The target was the chi subunit of DNA polymerase III from Gammaproteobacteria.

Target sequence: MTQVDFYVLQENGSLTAHAAVGRIAEKALSRGHQIFVQVKDEAAAIALHDSLWTFREASFLPHAIAGTDDGEPLVIGWDEPPVEQDDVLINTTGAVPGHFARFGRLAEIVAPDAATLEASREAWRFYRDRGYPLAKHDLS

Starting design, an 81-residue minibinder: SKYEEEVQKFIEKAKEAVEKAREKLTPEDKEKLHEKVKKFWKVAIELLREEPSPEEEEELLEKLEELLEEIVEFAEEVLKR

Structure prediction before any mutation:
């Protein structure tokens, strides 16, 4: 059953969503996981792909955009994840990902603005009401 | 899983070396480093997720150390530029 973890960014913190992805992904890799990062669209995928080279947390993360991957432990995509991706899903989209239940673990990245927090509470209720294991982590 | 701490020690050593060289990495250097780190993770994931025989464990650990040395040496060469 998918384990769901919410990672909440601080309103006044210096940690960006891209840096948070890098930190979470590096930790998951060090535990032997493979990661798919769900982003909103191609532009978001390119932006994340480019920015991962700038963060200390991501300095040891070879990554590729879905469709161009060739064994990378971190794959970034905006469409339905390939069927072989079933380990760790990192969601940045703000909406419950339709394919999350295939994954062993789901990380929800939550920006601190009021609209995203409201969407996050709706997503939390969705997972809770269906009996998924839930945890919340504040990142700074 | 019983190897998580050992793999993390290898990662931290390689990460420190890469971090020092980061701002000197050309696009070509990044491609070379990408491929080396990919090979490292392929071995590391096999060690962490599989339950290898004792013989396989020794082979995987030796390979991991070799790949780590290749990464550190590459980063040190970049840093010397």
């Amino acid at each position: 059953m998918t384990q769901v973890d919410f990672y909440v960014l601080q309103e006044n913190g210096s940690l960006t969503a891209h840096a948070a992805v890098g930190r979470i992904a590096e930790k998951a890799l060090s535990r032997g996981h493979q990661i798919f990062v769900q982003v909103k669209d191609e532009a978001a995928a390119i932006a994340l792909h480019d920015s991962l080279w700038t963060f200390r947390e991501a300095s040891f993360l070879p990554h590729a955009i879905a469709g161009t991957d060739d064994g990378e432990p971190l794959v970034i995509g905006w469409d339905e994840p390939p069927v072989e991706q079933d380990d760790v899903l990192i969601n940045t989209t703000g909406a419950v990902p339709g394919h999350f239940a295939r994954f062993g673990r789901l990380a929800e990245i939550v920006a601190p603005d009021a609209a995203t927090l409201e969407a996050s509470r709706e997503a939390w209720r969705f997972y809770r009401d269906r009996g998924y294991p839930l945890a919340k982590h504040d990142l700074s | 899983s019983k190897y998580e701490e050992e793999v993390q020690k290898f990662i931290e050593k390689a990460k420190e070396a890469v971090e020092k060289a980061r701002e000197k990495l050309t696009p070509e250097d990044k491609e070379k480093l990408h491929e080396k780190v990919k090979k490292f993770w392929k071995v590391a994931i096999e060690l962490l997720r599989e339950e290898p025989s004792p013989e396989e464990e020794e082979e995987l650990l030796e390979k991991l150390e070799e790949l780590l040395e290749e990464i550190v040496e590459f980063a040190e060469e970049v840093l010397k530029r």

Every structure and binding outcome described here was predicted by computation, not measured.

In the first round, W41Q made the predicted affinity fall steeply. W41, on the binder's second helix, had rested against target residues L29, S30, F60, P62 and P73 and hydrogen-bonded to the F60 backbone. The glutamine variant could not be placed reliably on the target. Glutamine can donate a hydrogen bond, but probably could not replace the broad indole ring on this largely nonpolar patch.

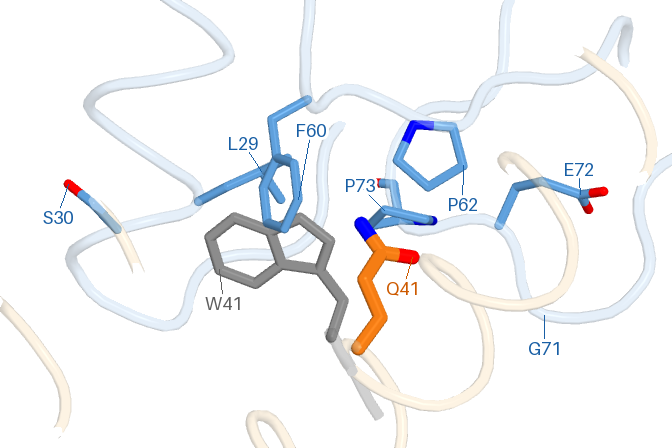
W41Q laid onto the earlier design's pose near target L29, S30, F60 and P62, with the old side chain gray, the new one orange and target residues blue. Here and below, any dashes link polar atoms that lie close in one sampled model; the text counts only contacts that most of the models share.

The sequence containing K38E was predicted to bind more loosely than the starting design. K38, also on the second helix, had lain against the target's P62 and G71, with a hydrogen bond to the D70 backbone and a salt bridge to E72. Glutamate gave no trustworthy model of the complex, plausibly because this acidic loop repelled it.

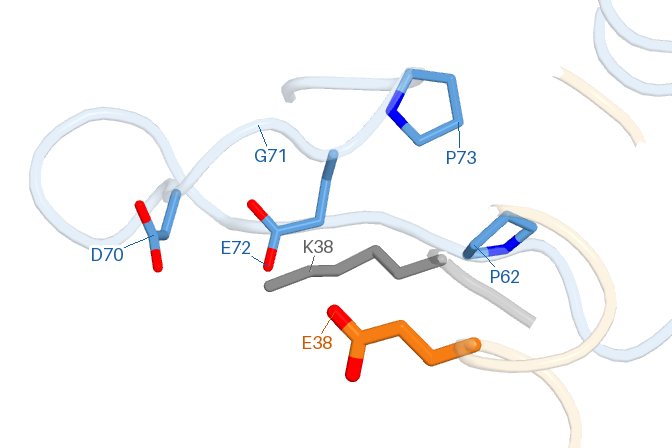
K38E beside target P62, D70, G71 and E72.

Introduced together, L25F+H34V were a setback for predicted binding. H34 had touched the target's P62 and H63 and hydrogen-bonded to E72, whereas valine met only W53. Binder position 25, in a loop, made no lasting target contact with either side chain. Losing the polar contact may have hurt, although the mutations were not tested separately.

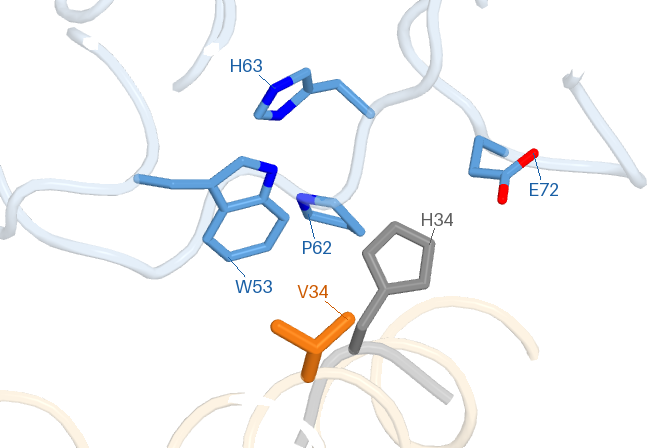
H34V with target W53, P62, H63 and E72.

The H34N+K38L variant, modelled with the target, was seemingly a weaker binder than the starting design. Asparagine exchanged the histidine's contacts for one with the target's W53. Leucine still touched target P62 and E72, but could form neither the lysine's salt bridge nor its hydrogen bond.

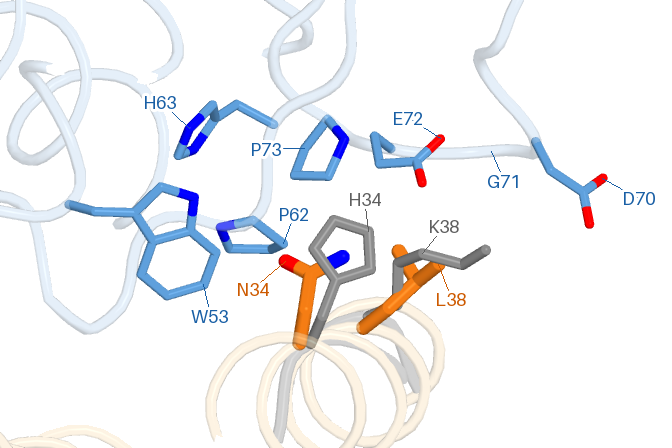
H34N+K38L among target W53, P62, H63, D70 and E72.

H34N alone boosted predicted affinity and became the current lead. N34 lay against the target's W53 and hydrogen-bonded to the H63 backbone, while binder L33 also reached W53. The short amide seemed well suited to this mix of ring and exposed backbone. The result pointed to K38L as the liability in the previous round, though a lost salt bridge could not be the whole reason, since K38 also let go of the target's E72 here.

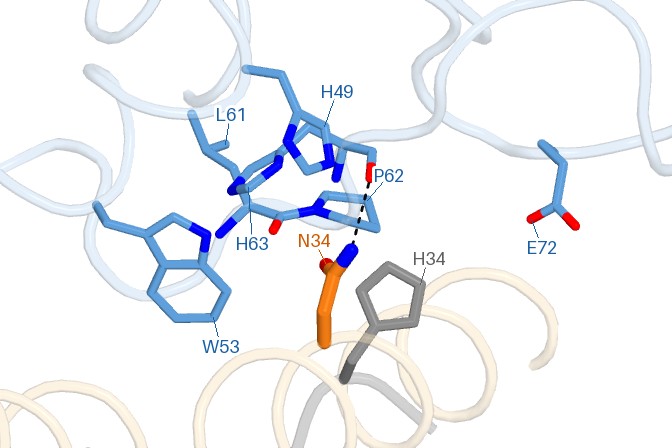
H34N with target W53, P62, H63 and E72.

The binder bearing Q8S was expected to stick far less well than the current lead. Q8, on the first helix, had hydrogen-bonded to the target's S30, which serine only grazed. The shorter side chain probably could not span the gap.

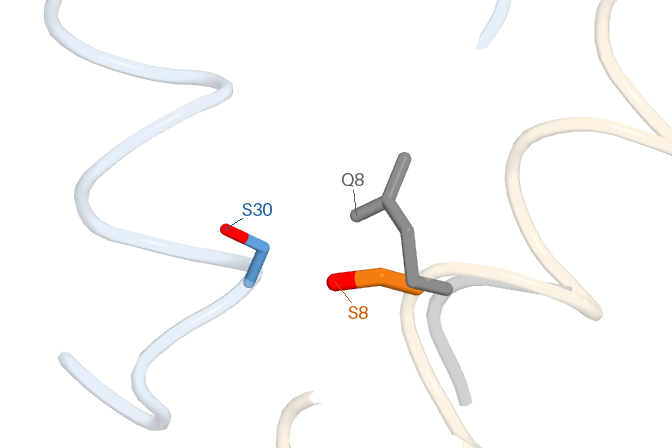
Q8S opposite target S30.

With N34Q+A44G, predicted affinity dropped sharply. Glutamine touched the target's W53 and P62 but lacked the asparagine's hydrogen bond to the H63 backbone. Binder position 44 had no consistent target contact before or after, but glycine tends to destabilize a helix. Either mutation could have been responsible.

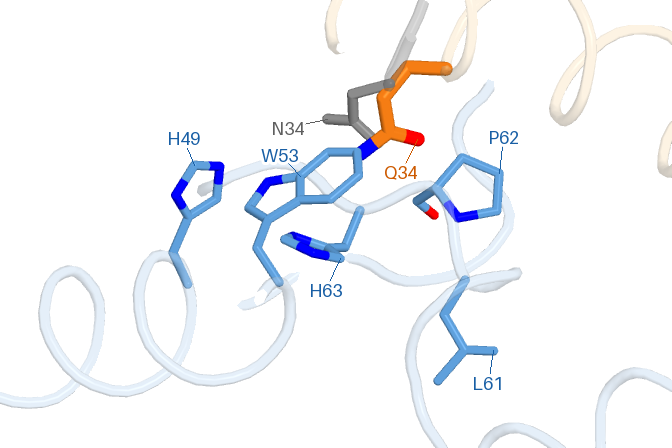
N34Q near target W53, P62 and H63.

The sequence containing I45R bound more loosely than the current lead in the predictions. I45, on the second helix, had nestled against the target's G32, Q34 and P73. Arginine kept only G32, adding a hydrogen bond to its backbone, which apparently did not repay the loss of the branched side chain's wider fit.

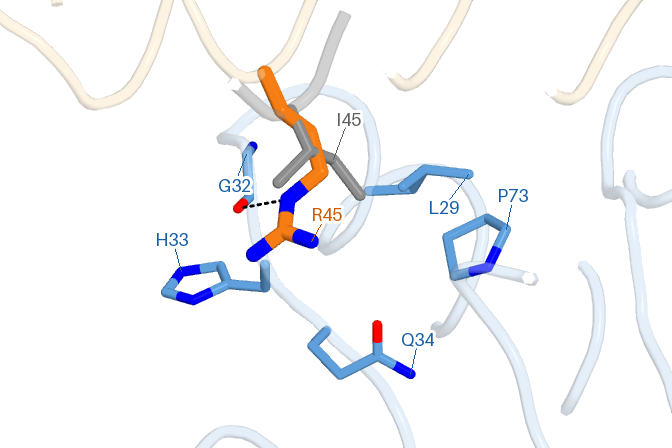
I45R beside target G32, Q34 and P73.

W41E was a severe setback for predicted binding. As with glutamine, no dependable bound structure emerged to replace the tryptophan's contacts around the target's L29, F60 and P62. Neutral and charged replacements had both fared badly, suggesting that the missing ring mattered most.

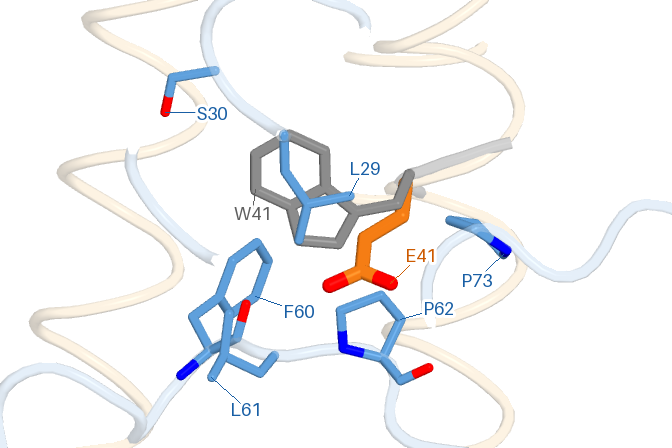
W41E laid onto the earlier design's pose near target L29, S30, F60 and P62.

The modelled K30L variant appeared to be a much weaker binder than the current lead. Both lysine and leucine at this second-helix position touched the target's W53, so the local contacts did not explain the loss.

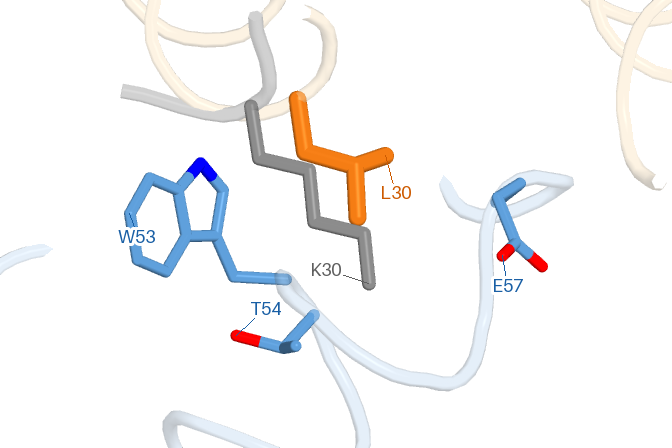
K30L near target W53, T54 and E57.

The E19R+K30S pair greatly compromised predicted affinity. E19, on the first helix, had lain against the target's R56, while arginine found no stable partner, perhaps because the like charges repelled. Serine at binder position 30 scarcely reached the target's W53. Both mutations gave up contact, and their effects could not be separated.

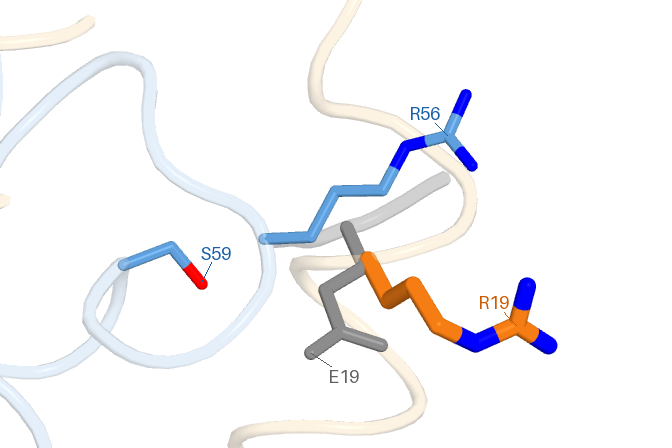
E19R near target R56 and S59.

The binder bearing I11L+L33F was predicted to hold the target far less well than the current lead. Leucine at first-helix position 11 kept contact with the target's F60 and added E26, but F33 lost the leucine's contact with target W53. Binder N34 also lost its hydrogen bond to the target's H63 backbone. The larger ring may have fitted poorly, though neither mutation was tested alone.

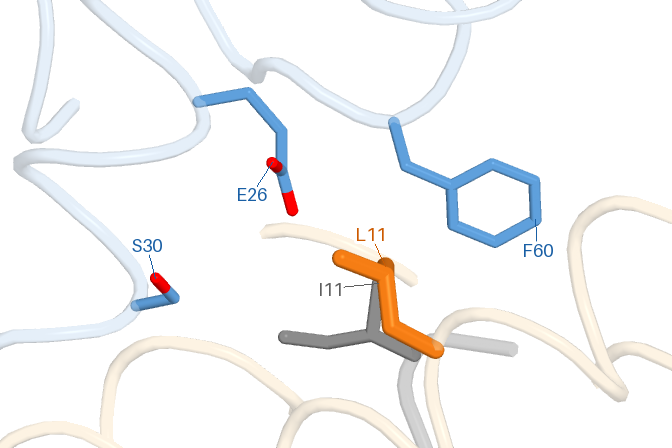
I11L with target E26, S30 and F60.

With V37L, predicted affinity rose, and the variant became the current lead, retaining H34N. On the second helix, leucine kept the valine's contacts with the target's F60 and P62 while giving up L61. Binder L25 now met target W53, and N34 gained target P62 and a hydrogen bond to E72. Leucine's longer reach and greater liking for helices may have seated the region better.

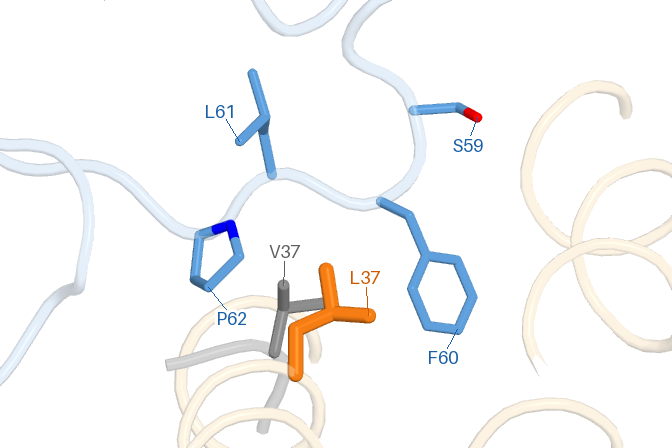
V37L against target F60, L61 and P62.

The sequence containing E4K+R22K was computed to bind far more loosely than the current lead. E4, early in the first helix, had touched the target's R31, a contact that the like-charged lysine did not maintain. At binder position 22, both arginine and lysine merely skimmed the target from W53 to R56. Repulsion at R31 was a possible cause, but was not isolated.

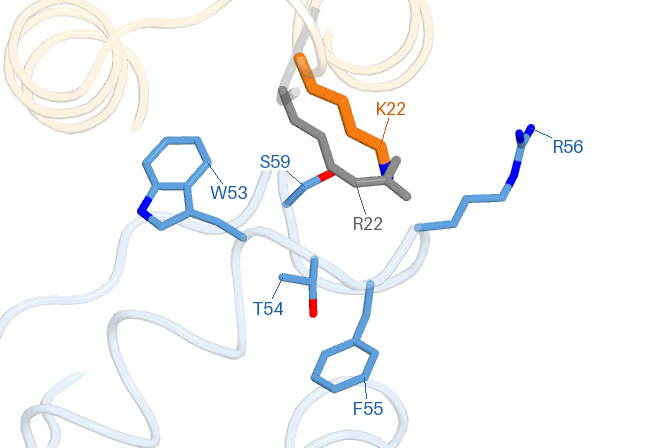
R22K beside target W53, T54, F55, R56 and S59.

K15Y+K30Y were also a setback for predicted binding. On the first helix, Y15 traded the lysine's salt bridge with the target's E26 for contact with R56 and F60, while Y30 still touched target W53. Binder E19 lost its salt bridge to R56 as well. The added aromatic surface may not have made up for the lost charge pairs.

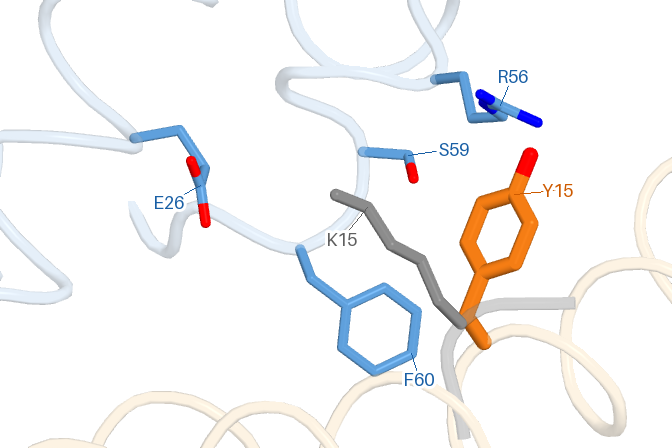
K15Y among target E26, R56 and F60.

The K38R variant, modelled in the complex, seemed about equal to the current lead and was not kept. Arginine preserved contact with the target's P62 and the salt bridge to E72, exchanging the hydrogen bond to the D70 backbone for a salt bridge to D69. Either long, positive side chain appeared to suit this acidic loop.

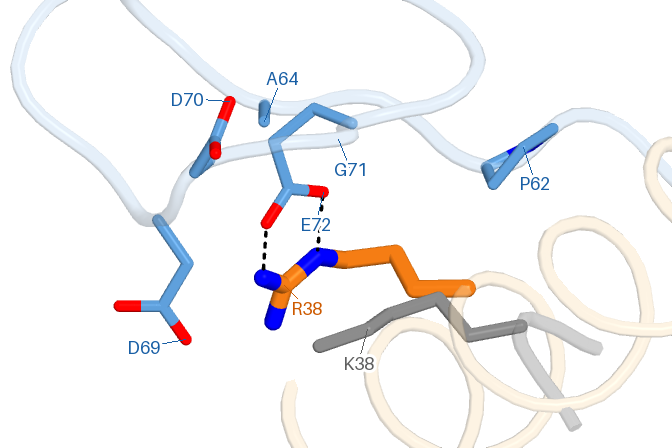
K38R with target P62, D69, D70 and E72.

The E16D+R22L pair boosted predicted affinity and joined H34N and V37L in the current lead. E16 had made no persistent target contact, but D16 formed a salt bridge with the target's R56. L22 settled against target W53, T54 and S59, where arginine had made only glancing contact. Nearby, the backbone of binder E12 gained a hydrogen bond to R56. Both charge pairing and a closer nonpolar fit could have contributed.

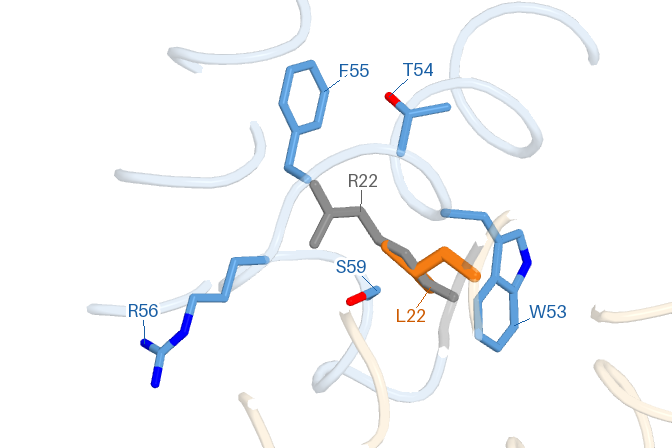
R22L beside target W53, T54 and S59.

The binder bearing I11M+R49K was predicted to stick about as well as the current lead, which stayed in place. Methionine reached the target's E26 and F60, where isoleucine had by now only brushed F60. K49, on the second helix, reproduced the arginine's contact and hydrogen bond with the target's G32 backbone. The added contacts brought no net gain, perhaps because binder E12 and K15 lost others at target R56 and E57.

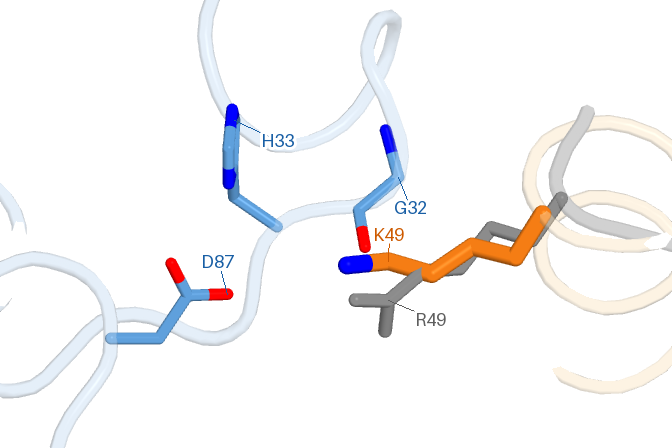
R49K near target G32, H33 and D87.

The best design overall carried E16D+R22L+H34N+V37L. It was predicted to bind far better than the starting design, with a confidently modelled interface.

Final sequence: SKYEEEVQKFIEKAKDAVEKALEKLTPEDKEKLNEKLKKFWKVAIELLREEPSPEEEEELLEKLEELLEEIVEFAEEVLKR

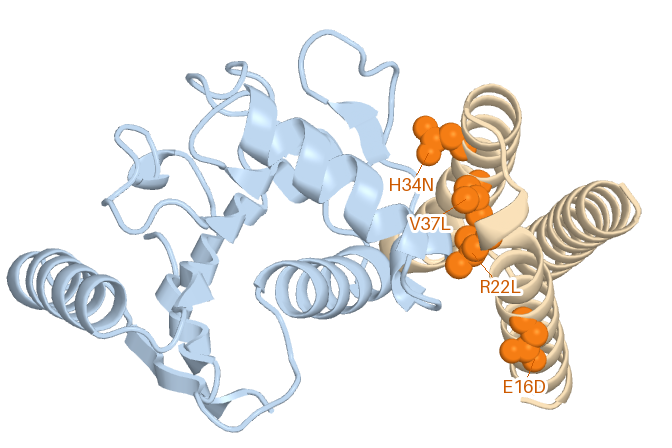
The whole final complex, with the target pale blue, the binder pale orange and the side chains that differ from the start shown as orange spheres.

For this target, the predictions favored a nonpolar core around its F60 and P62. Binder W41 was central, supplying a large ring and a hydrogen bond to the target backbone, and leucine suited position 37 better than valine. Binder A14, V18, F40 and I71 also surrounded F60, while I45 covered target L29 and G32. The target's W53 offered another patch, met by binder L22, L25, L33 and the side chain of K30.

Around that core, the models favored polar groups of matching reach and charge. On the binder, these were asparagine at 34 for the target's H63 backbone, glutamine at 8 for its S30, and lysine or arginine at 38 for its acidic loop from D69 to E72. Acidic binder residues at 16 and 19 paired with target R56, and binder K15 with target E26 and E57, though these positions were varied only alongside others.

The predictions argued against replacing binder W41 with a smaller polar residue, shortening Q8, putting arginine at 45, or making position 38 acidic or nonpolar. Every variant that replaced K30 also fared worse, for reasons that remained unclear. More tentatively, they discouraged positive charges opposite the target's R31 and R56, and glycine within the binder's second helix.